# Reading mutations at a minibinder interface

The target is a PPC domain-containing protein.

Target sequence: MQYSQGNVGRVFTLRLENGERLPDCLEQFAREHDIRTALCTLIGGADNGNVVSGPKDGAARVIDPILCPVRGAHEVLGLGTLFPDENGDPVLHMHAALGRAGETLAGCIRPGLDVWLVGEVVVVEIEGSDFLRKKDNESGATLLTRA

Starting minibinder: NLREKYKELFEKFMAAKTEEEKEKIAKEMQDVMEEIFRDVDRDAIEEYRAMIQLFQEQKAKLANDEEELGKQLLKALENYEDIFKDQLEYAEEQ

Folding the sequences together gives this model.
Amino acid sequence: MQYSQGNVGRVFTLRLENGERLPDCLEQFAREHDIRTALCTLIGGADNGNVVSGPKDGAARVIDPILCPVRGAHEVLGLGTLFPDENGDPVLHMHAALGRAGETLAGCIRPGLDVWLVGEVVVVEIEGSDFLRKKDNESGATLLTRA
Amino acid sequence: NLREKYKELFEKFMAAKTEEEKEKIAKEMQDVMEEIFRDVDRDAIEEYRAMIQLFQEQKAKLANDEEELGKQLLKALENYEDIFKDQLEYAEEQ
């Protein structure tokens, strides 16, 4: 376990509009408001995108992600963490559960997810965390790493 | 242009002489593919067609690759082709 202690900073409440694209719209919001580190929650809709539901083979050296298409309106529960990359740019890592017609998709929304109708977001800023997102050459994954 | 960058990385993968070089290039290709997914507009029909064609060409060049990394990349390209075809169908319905 590695950790970094911080404090609650600003709290933002957002309404995302129809057609806004996650994670980019929240990463841009973070740039505009100088948000370095945050917890993000999402309740809303989505009708286009792809979610990553893990690798097809966790032992493979070339990762083949299981991509689940999001087509048509879904009810969305999202939880994400925002941390800067090595250049100081905000990077949102968000997983979601997306319900439609009695079925649920779940995974990482990093390939892009388009808001349908409305998205309600709470951004809770974390002050004083020294974690950043760093590309790990061995795994090919981006990991939280102390600055 | 992200599609051209992806195409250039594939050519470097095919030309690489060591497993270590191939693995590094394959991981760079993964990074670029994530950028393509995030960047491409939901209704960009011509871009979806171009990417599908590119995946098909790359799969053909890997069809008889005997190395494990080539086989793994082929599976990833099959997956990408399938998801882009699905997106193209959705875009055409809109």
């Amino acid at each position: 376990m590695q950790y970094s202690q911080g404090n609650v900073g600003r709290v933002f409440t957002l309404r995302l509009e129809n057609g806004e694209r996650l994670p980019d719209c929240l990463e841009q919001f973070a740039r505009e408001h100088d948000i370095r580190t945050a917890l993000c929650t999402l309740i809303g809709g989505a009708d286009n995108g792809n979610v990553v539901s893990g690798p097809k083979d966790g032992a493979a050296r070339v990762i083949d992600p299981i991509l689940c298409p999001v087509r048509g309106a879904h009810e969305v529960l999202g939880l994400g963490t925002l941390f800067p990359d090595e250049n100081g740019d905000p990077v949102l890592h968000m997983h979601a559960a997306l319900g439609r017609a009695g079925e649920t998709l779940a995974g990482c929304i990093r390939p892009g997810l388009d808001v349908w109708l409305v998205g309600e977001v709470v951004v809770v800023e974390i002050e004083g965390s020294d974690f950043l997102r760093k590309k790990d050459n061995e795994s090919g994954a981006t990991l939280l790493t102390r600055a | 242009n992200l599609r051209e960058k992806y195409k250039e990385l594939f050519e470097k993968f095919m030309a690489a002489k060591t497993e270590e070089e191939k693995e590094k290039i394959a991981k760079e290709m993964q990074d670029v593919m994530e950028e393509i997914f995030r960047d491409v507009d939901r209704d960009a029909i011509e871009e979806y067609r171009a990417m599908i064609q590119l995946f098909q060409e790359q799969k053909a060049k890997l069809a008889n690759d005997e190395e494990e990394l080539g086989k793994q990349l082929l599976k990833a390209l099959e997956n990408y082709e399938d998801i882009f075809k699905d997106q193209l169908e959705y875009a055409e319905e809109q």

All structures here are models, and the effects on binding are estimates that no experiment has tested.

## Helix 2 and its surroundings

What does K27R/F37M/D39E/Q87D do to the starting binder?

Prediction: The calculation strongly disfavors it. Originally, binder K27 hydrogen-bonds to the backbone of target N137 and E138, F37 rests on target L67 and P111, D39 grazes target R21, and Q87 hydrogen-bonds to target N48 and R71. The variant has no reliable pose, so no single mutation can be blamed.

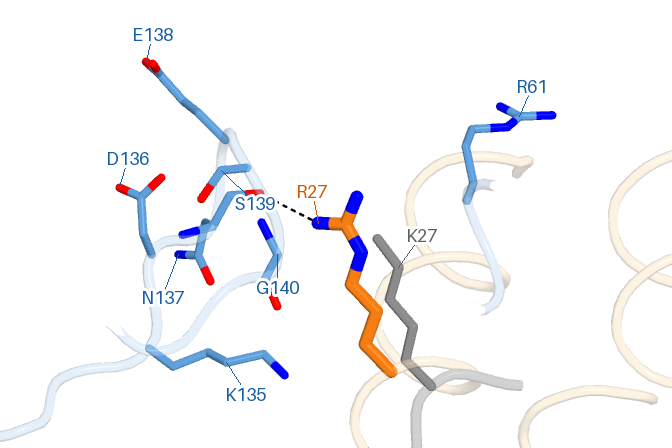
K27R near target N137, E138 and G140, with the old side chain gray, the new one orange and target residues blue. These views use one predicted model apiece and draw its polar contacts as dashes; the discussion ignores those that don't recur across predictions.

And K27R alone, in helix 2?

Prediction: It is expected to reduce affinity. Arginine keeps both backbone partners and adds packing on target G140, while binder D86 loses touch with target P69. These small shifts do not clearly explain the decline.

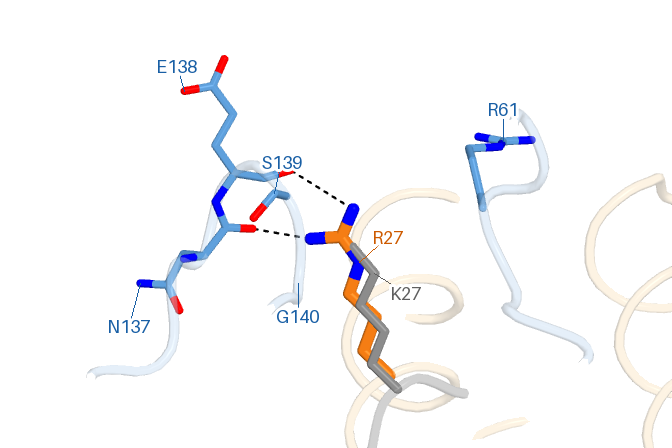
K27R beside target N137, E138 and G140.

Does Q56K, in helix 3, matter?

Prediction: It is harmful, by the model. Neither side chain steadily touches the target. Binder E19 gains packing on target R61 and binder D86 loses it on target P69, so any effect is presumably indirect.

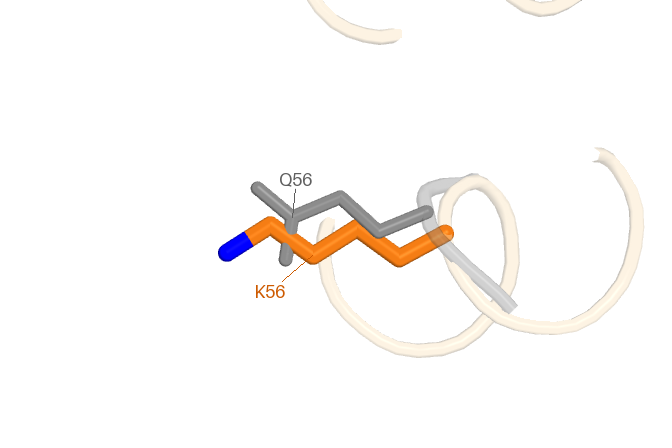
Q56K, with no target residue close enough to draw.

How does E19R/F37Y/V40I/L73E fare?

Prediction: This variant is much less likely to bind, with no dependable pose in the model. Arginine replaces binder E19's salt bridge to target R61 with a like charge, and polar groups arrive at binder 37 and 73, near hydrophobic target L67 and V62. Any of these could contribute.

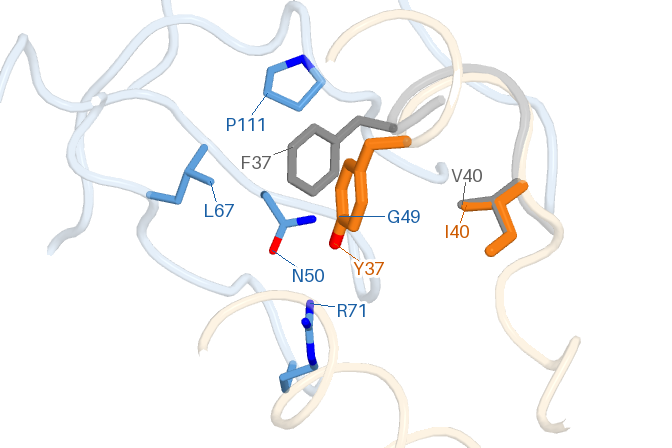
F37Y and V40I, overlaid on the earlier pose, near target L67 and P111.

What about R38K, in the loop after helix 2?

Prediction: Binding is predicted to be severely impaired. Binder R38 forms salt bridges with target D24 and E27, packs on target P23, R110 and P111, and makes backbone hydrogen bonds. With lysine, no pose is convincing. Lysine keeps the charge but lacks arginine's flat, multi-donor tip, which may matter in this setting.

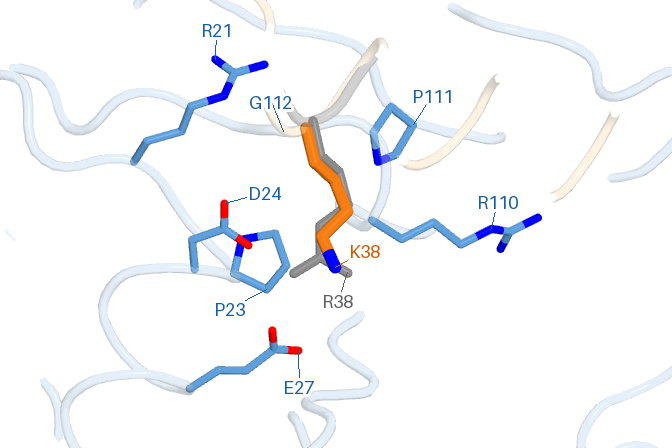
R38K among target D24, E27, R110 and P111.

What happens with E23D/F37L/R38K/K59R?

Prediction: The calculation strongly favors it, and it becomes the running best. Binder D23 and L37 touch the target more lightly than their predecessors, K38 retains only packing on target R110, and R59 makes no steady contact. Meanwhile, binder D39 gains a salt bridge to target R21 and a backbone hydrogen bond to target P111, which R38 used to hold.

The loop appears to find another grip. No single mutation earns the credit, but R38K evidently depends on its company.

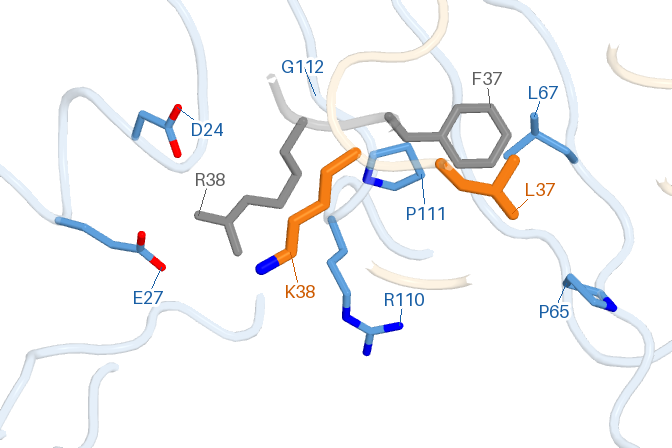
R38K and F37L near target L67, R110 and P111.

With those four mutations carried forward, what does D31W do?

Prediction: It is predicted to be harmless, without displacing the running best. Binder position 31, in helix 2, trades a salt bridge with target K135 for packing on K135 and G140. The ring's surface may compensate for the lost charge pair.

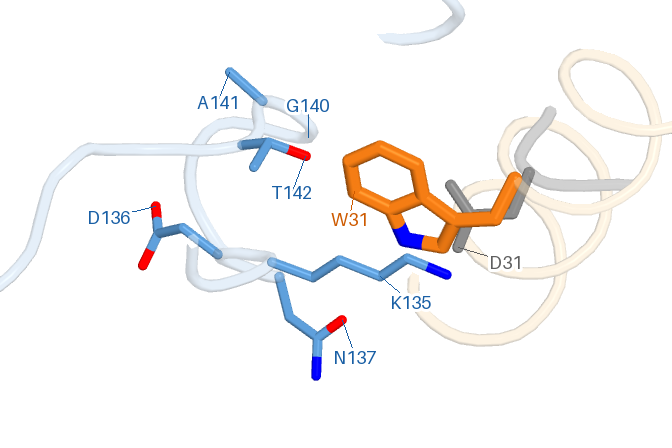
D31W beside target K135 and G140.

## Helix 4 and the loop

How is E34D/D41W/A76N/N79K received?

Prediction: A large loss of affinity is expected, and the pose becomes uncertain. In the running best, binder E34 pairs with target R110, D41 pairs with target R21, A76 rests on target D64, and N79 hydrogen-bonds to target K56, D64 and P65. Removing D41's charge or putting lysine near K56 could each be costly.

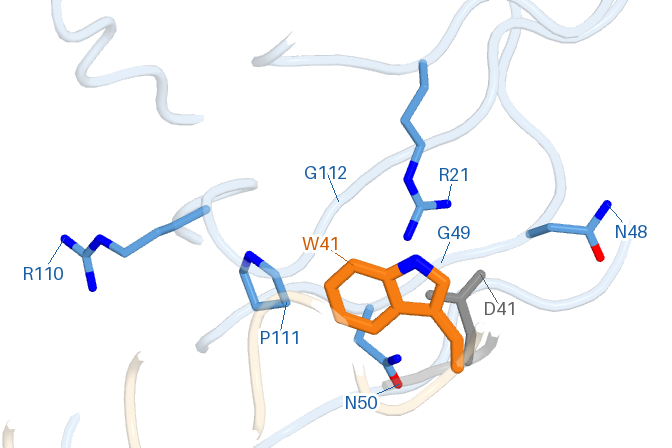
D41W, overlaid on the earlier pose, near target R21 and G49.

What follows from K27Y/E68A/L69D/A76V?

Prediction: The model strongly disfavors it and settles on no trustworthy pose. Binder K27 and E68 have little or no contact beforehand, whereas L69 packs on target R61 and A76 on target D64. Losing hydrophobic surface at 69 or crowding 76 are possible, unseparated causes.

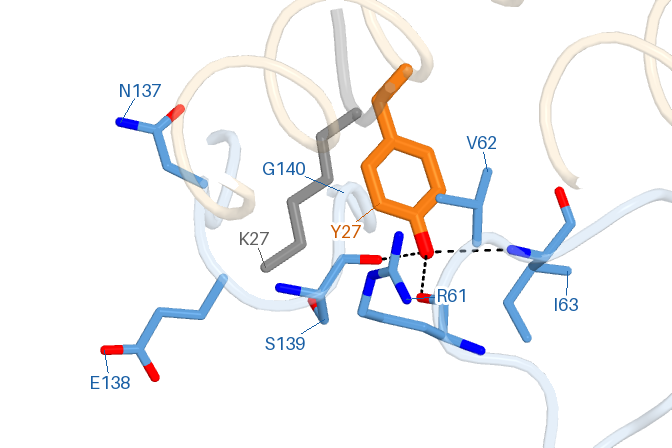
K27Y near target E138, S139 and G140.

Where does R42Y/L69M/K75Y/Q87N lead?

Prediction: Binding becomes far less likely, by the model. Tyrosine cannot reproduce binder R42's salt bridge to target D114, and asparagine may be too short for Q87's hydrogen bond to target N50. Without a reliable pose, these remain guesses.

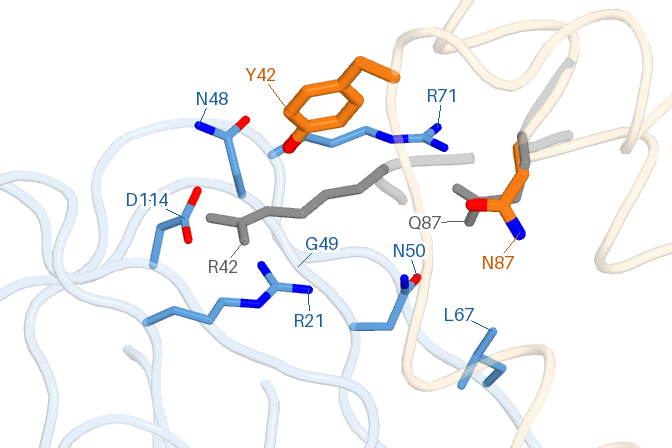
R42Y and Q87N, overlaid on the earlier pose, near target N50 and D114.

What is the effect of K38M, in the loop?

Prediction: It is predicted to be very harmful. Methionine packs on target R110 just as lysine does, so the contacts do not explain the drop. The lost positive charge may matter, since target D24 and E27 lie nearby.

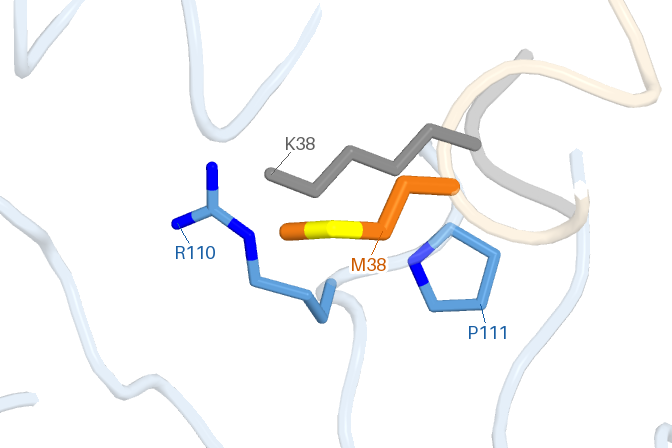
K38M beside target R110 and P111.

How does helix 4 respond to Q72E/N79S/D86F/Y90F?

Prediction: Affinity is expected to fall sharply, and no credible pose emerges. Binder Q72 hydrogen-bonds to the backbone of target R61 and V62, but glutamate has no side-chain donor. Serine shortens position 79, and phenylalanine removes binder D86's salt bridge to target R71, against which Y90 also packs. Their separate costs are unknown.

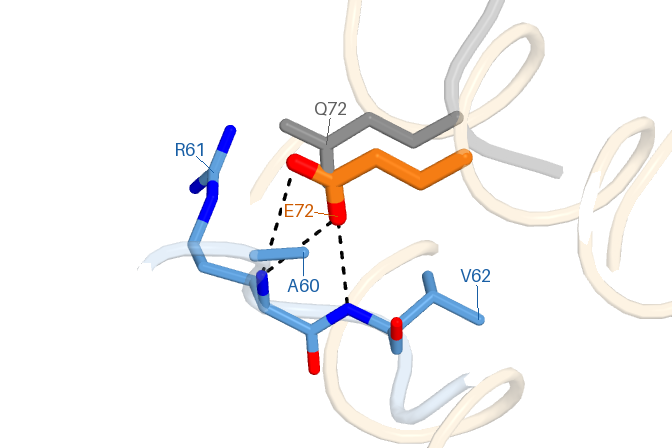
Q72E beside target A60, R61 and V62.

## Around target I63 and R21

What does Q30G do in helix 2?

Prediction: It is predicted to improve binding and becomes the running best, on which subsequent variants build. Binder Q30 packs on target V62 and I63, whereas glycine only brushes I63. Binder Y80 exchanges packing on target P65 for a hydrogen bond to I63's backbone, and binder N79 loses its bond to target K56. Glycine usually destabilizes helices, but the freed space may let this target loop settle better.

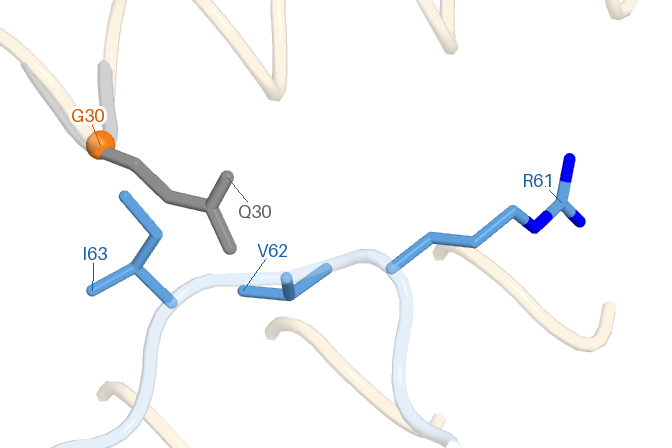
Q30G beside target V62 and I63.

What comes of R42F, in the loop?

Prediction: The calculation is strongly against it. Binder R42 packs on target R21, despite their like charges, and forms a salt bridge with target D114. Phenylalanine makes no steady contact, and binder D41 loses its packing on target G49. The charge pair probably helps position the loop.

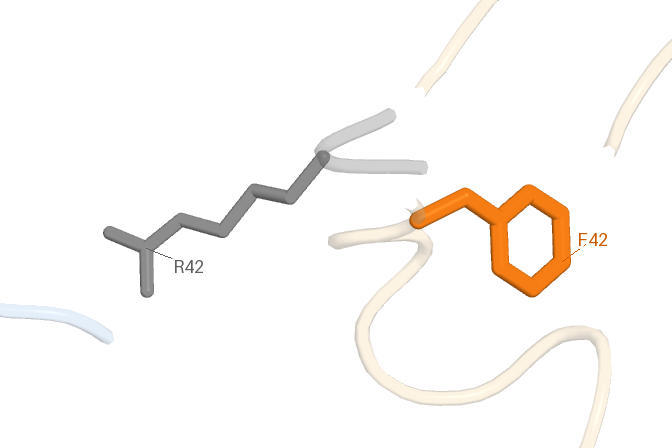
R42F, with the old binder overlaid on the new pose and no target residue close enough to draw.

And its neighbor, D41Y?

Prediction: It is expected to reduce affinity greatly. Tyrosine packs on target N48, G49, G112 and D114 and hydrogen-bonds to D114, but gives up aspartate's salt bridge with target R21. That ionic pairing seems worth more than the broader contact.

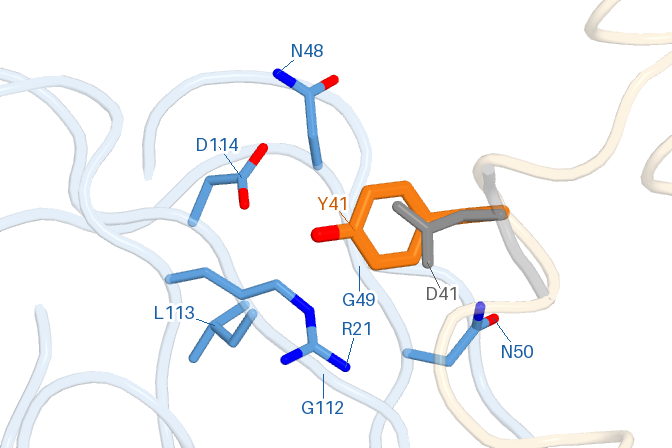
D41Y among target R21, N48, G49 and D114.

How does A76Q, in helix 4, compare?

Prediction: The variant is less likely to bind, by the model. Glutamine keeps alanine's packing on target D64, reaches target V62 and hydrogen-bonds to the backbone of target I63. These gains do not explain the result, though burying a larger polar group may carry a cost.

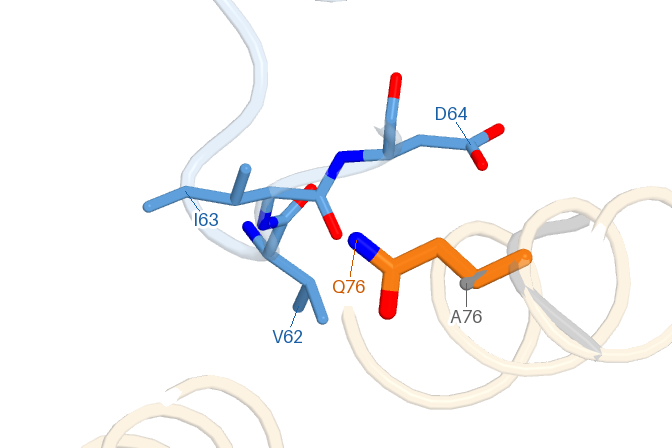
A76Q beside target V62, I63 and D64.

Does L69I, also in helix 4, make a difference?

Prediction: Little change in affinity is expected, and the running best stays. Both side chains pack on target R61, suggesting that either hydrophobic shape fits its long stem.

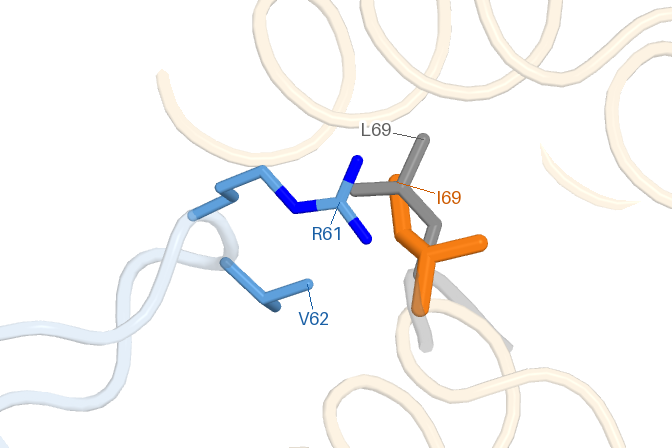
L69I beside target R61 and V62.

What does the model make of E34H/D39P/E68D/N79S?

Prediction: It is strongly disfavored, with no secure pose. Binder E34 and E68 have little or no contact beforehand. Proline removes both the charge that pairs D39 with target R21 and its backbone NH, while serine may miss N79's hydrogen bonds to target D64 and P65. Neither explanation is isolated.

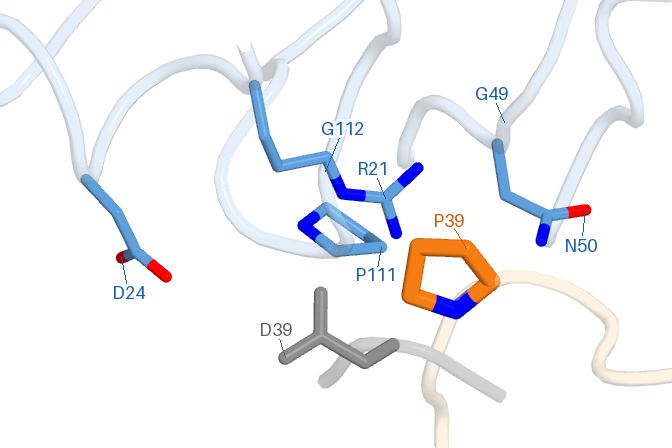
D39P, overlaid on the earlier pose, near target R21 and P111.

## The whole interface

The best design overall carries E23D/Q30G/F37L/R38K/K59R. It has a confidently modeled interface and is predicted to bind far better than the start.

Final minibinder: NLREKYKELFEKFMAAKTEEEKDKIAKEMGDVMEEILKDVDRDAIEEYRAMIQLFQEQRAKLANDEEELGKQLLKALENYEDIFKDQLEYAEEQ

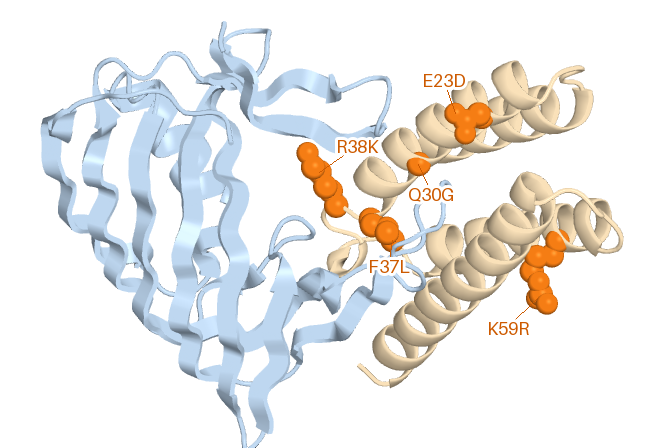
The final complex, with the target pale blue, the binder pale orange and mutated side chains as orange spheres.

The predictions favor a charged binder loop: aspartates at 39 and 41 facing target R21, arginine at 42 for target D114, and a positive side chain at 38. Lysine suits 38 only alongside the accompanying mutations. Aromatics at 41 or 42 and methionine at 38 are best avoided.

In helix 2, the favored design places acids at 19 and 23 against target R61, lysine rather than arginine at 27, and glycine at 30 beside target I63. Position 31 accepts aspartate or tryptophan against target K135.

In helix 4, the calculations favor leucine or isoleucine at 69 and alanine over glutamine at 76. Binder Q72, N79, Y80 and Q87 supply hydrogen bonds, while D86 and Y90 meet target R71, though none of these is tested alone. Across this interface, added contact is a poor guide to predicted affinity, especially when it costs a salt bridge in the loop.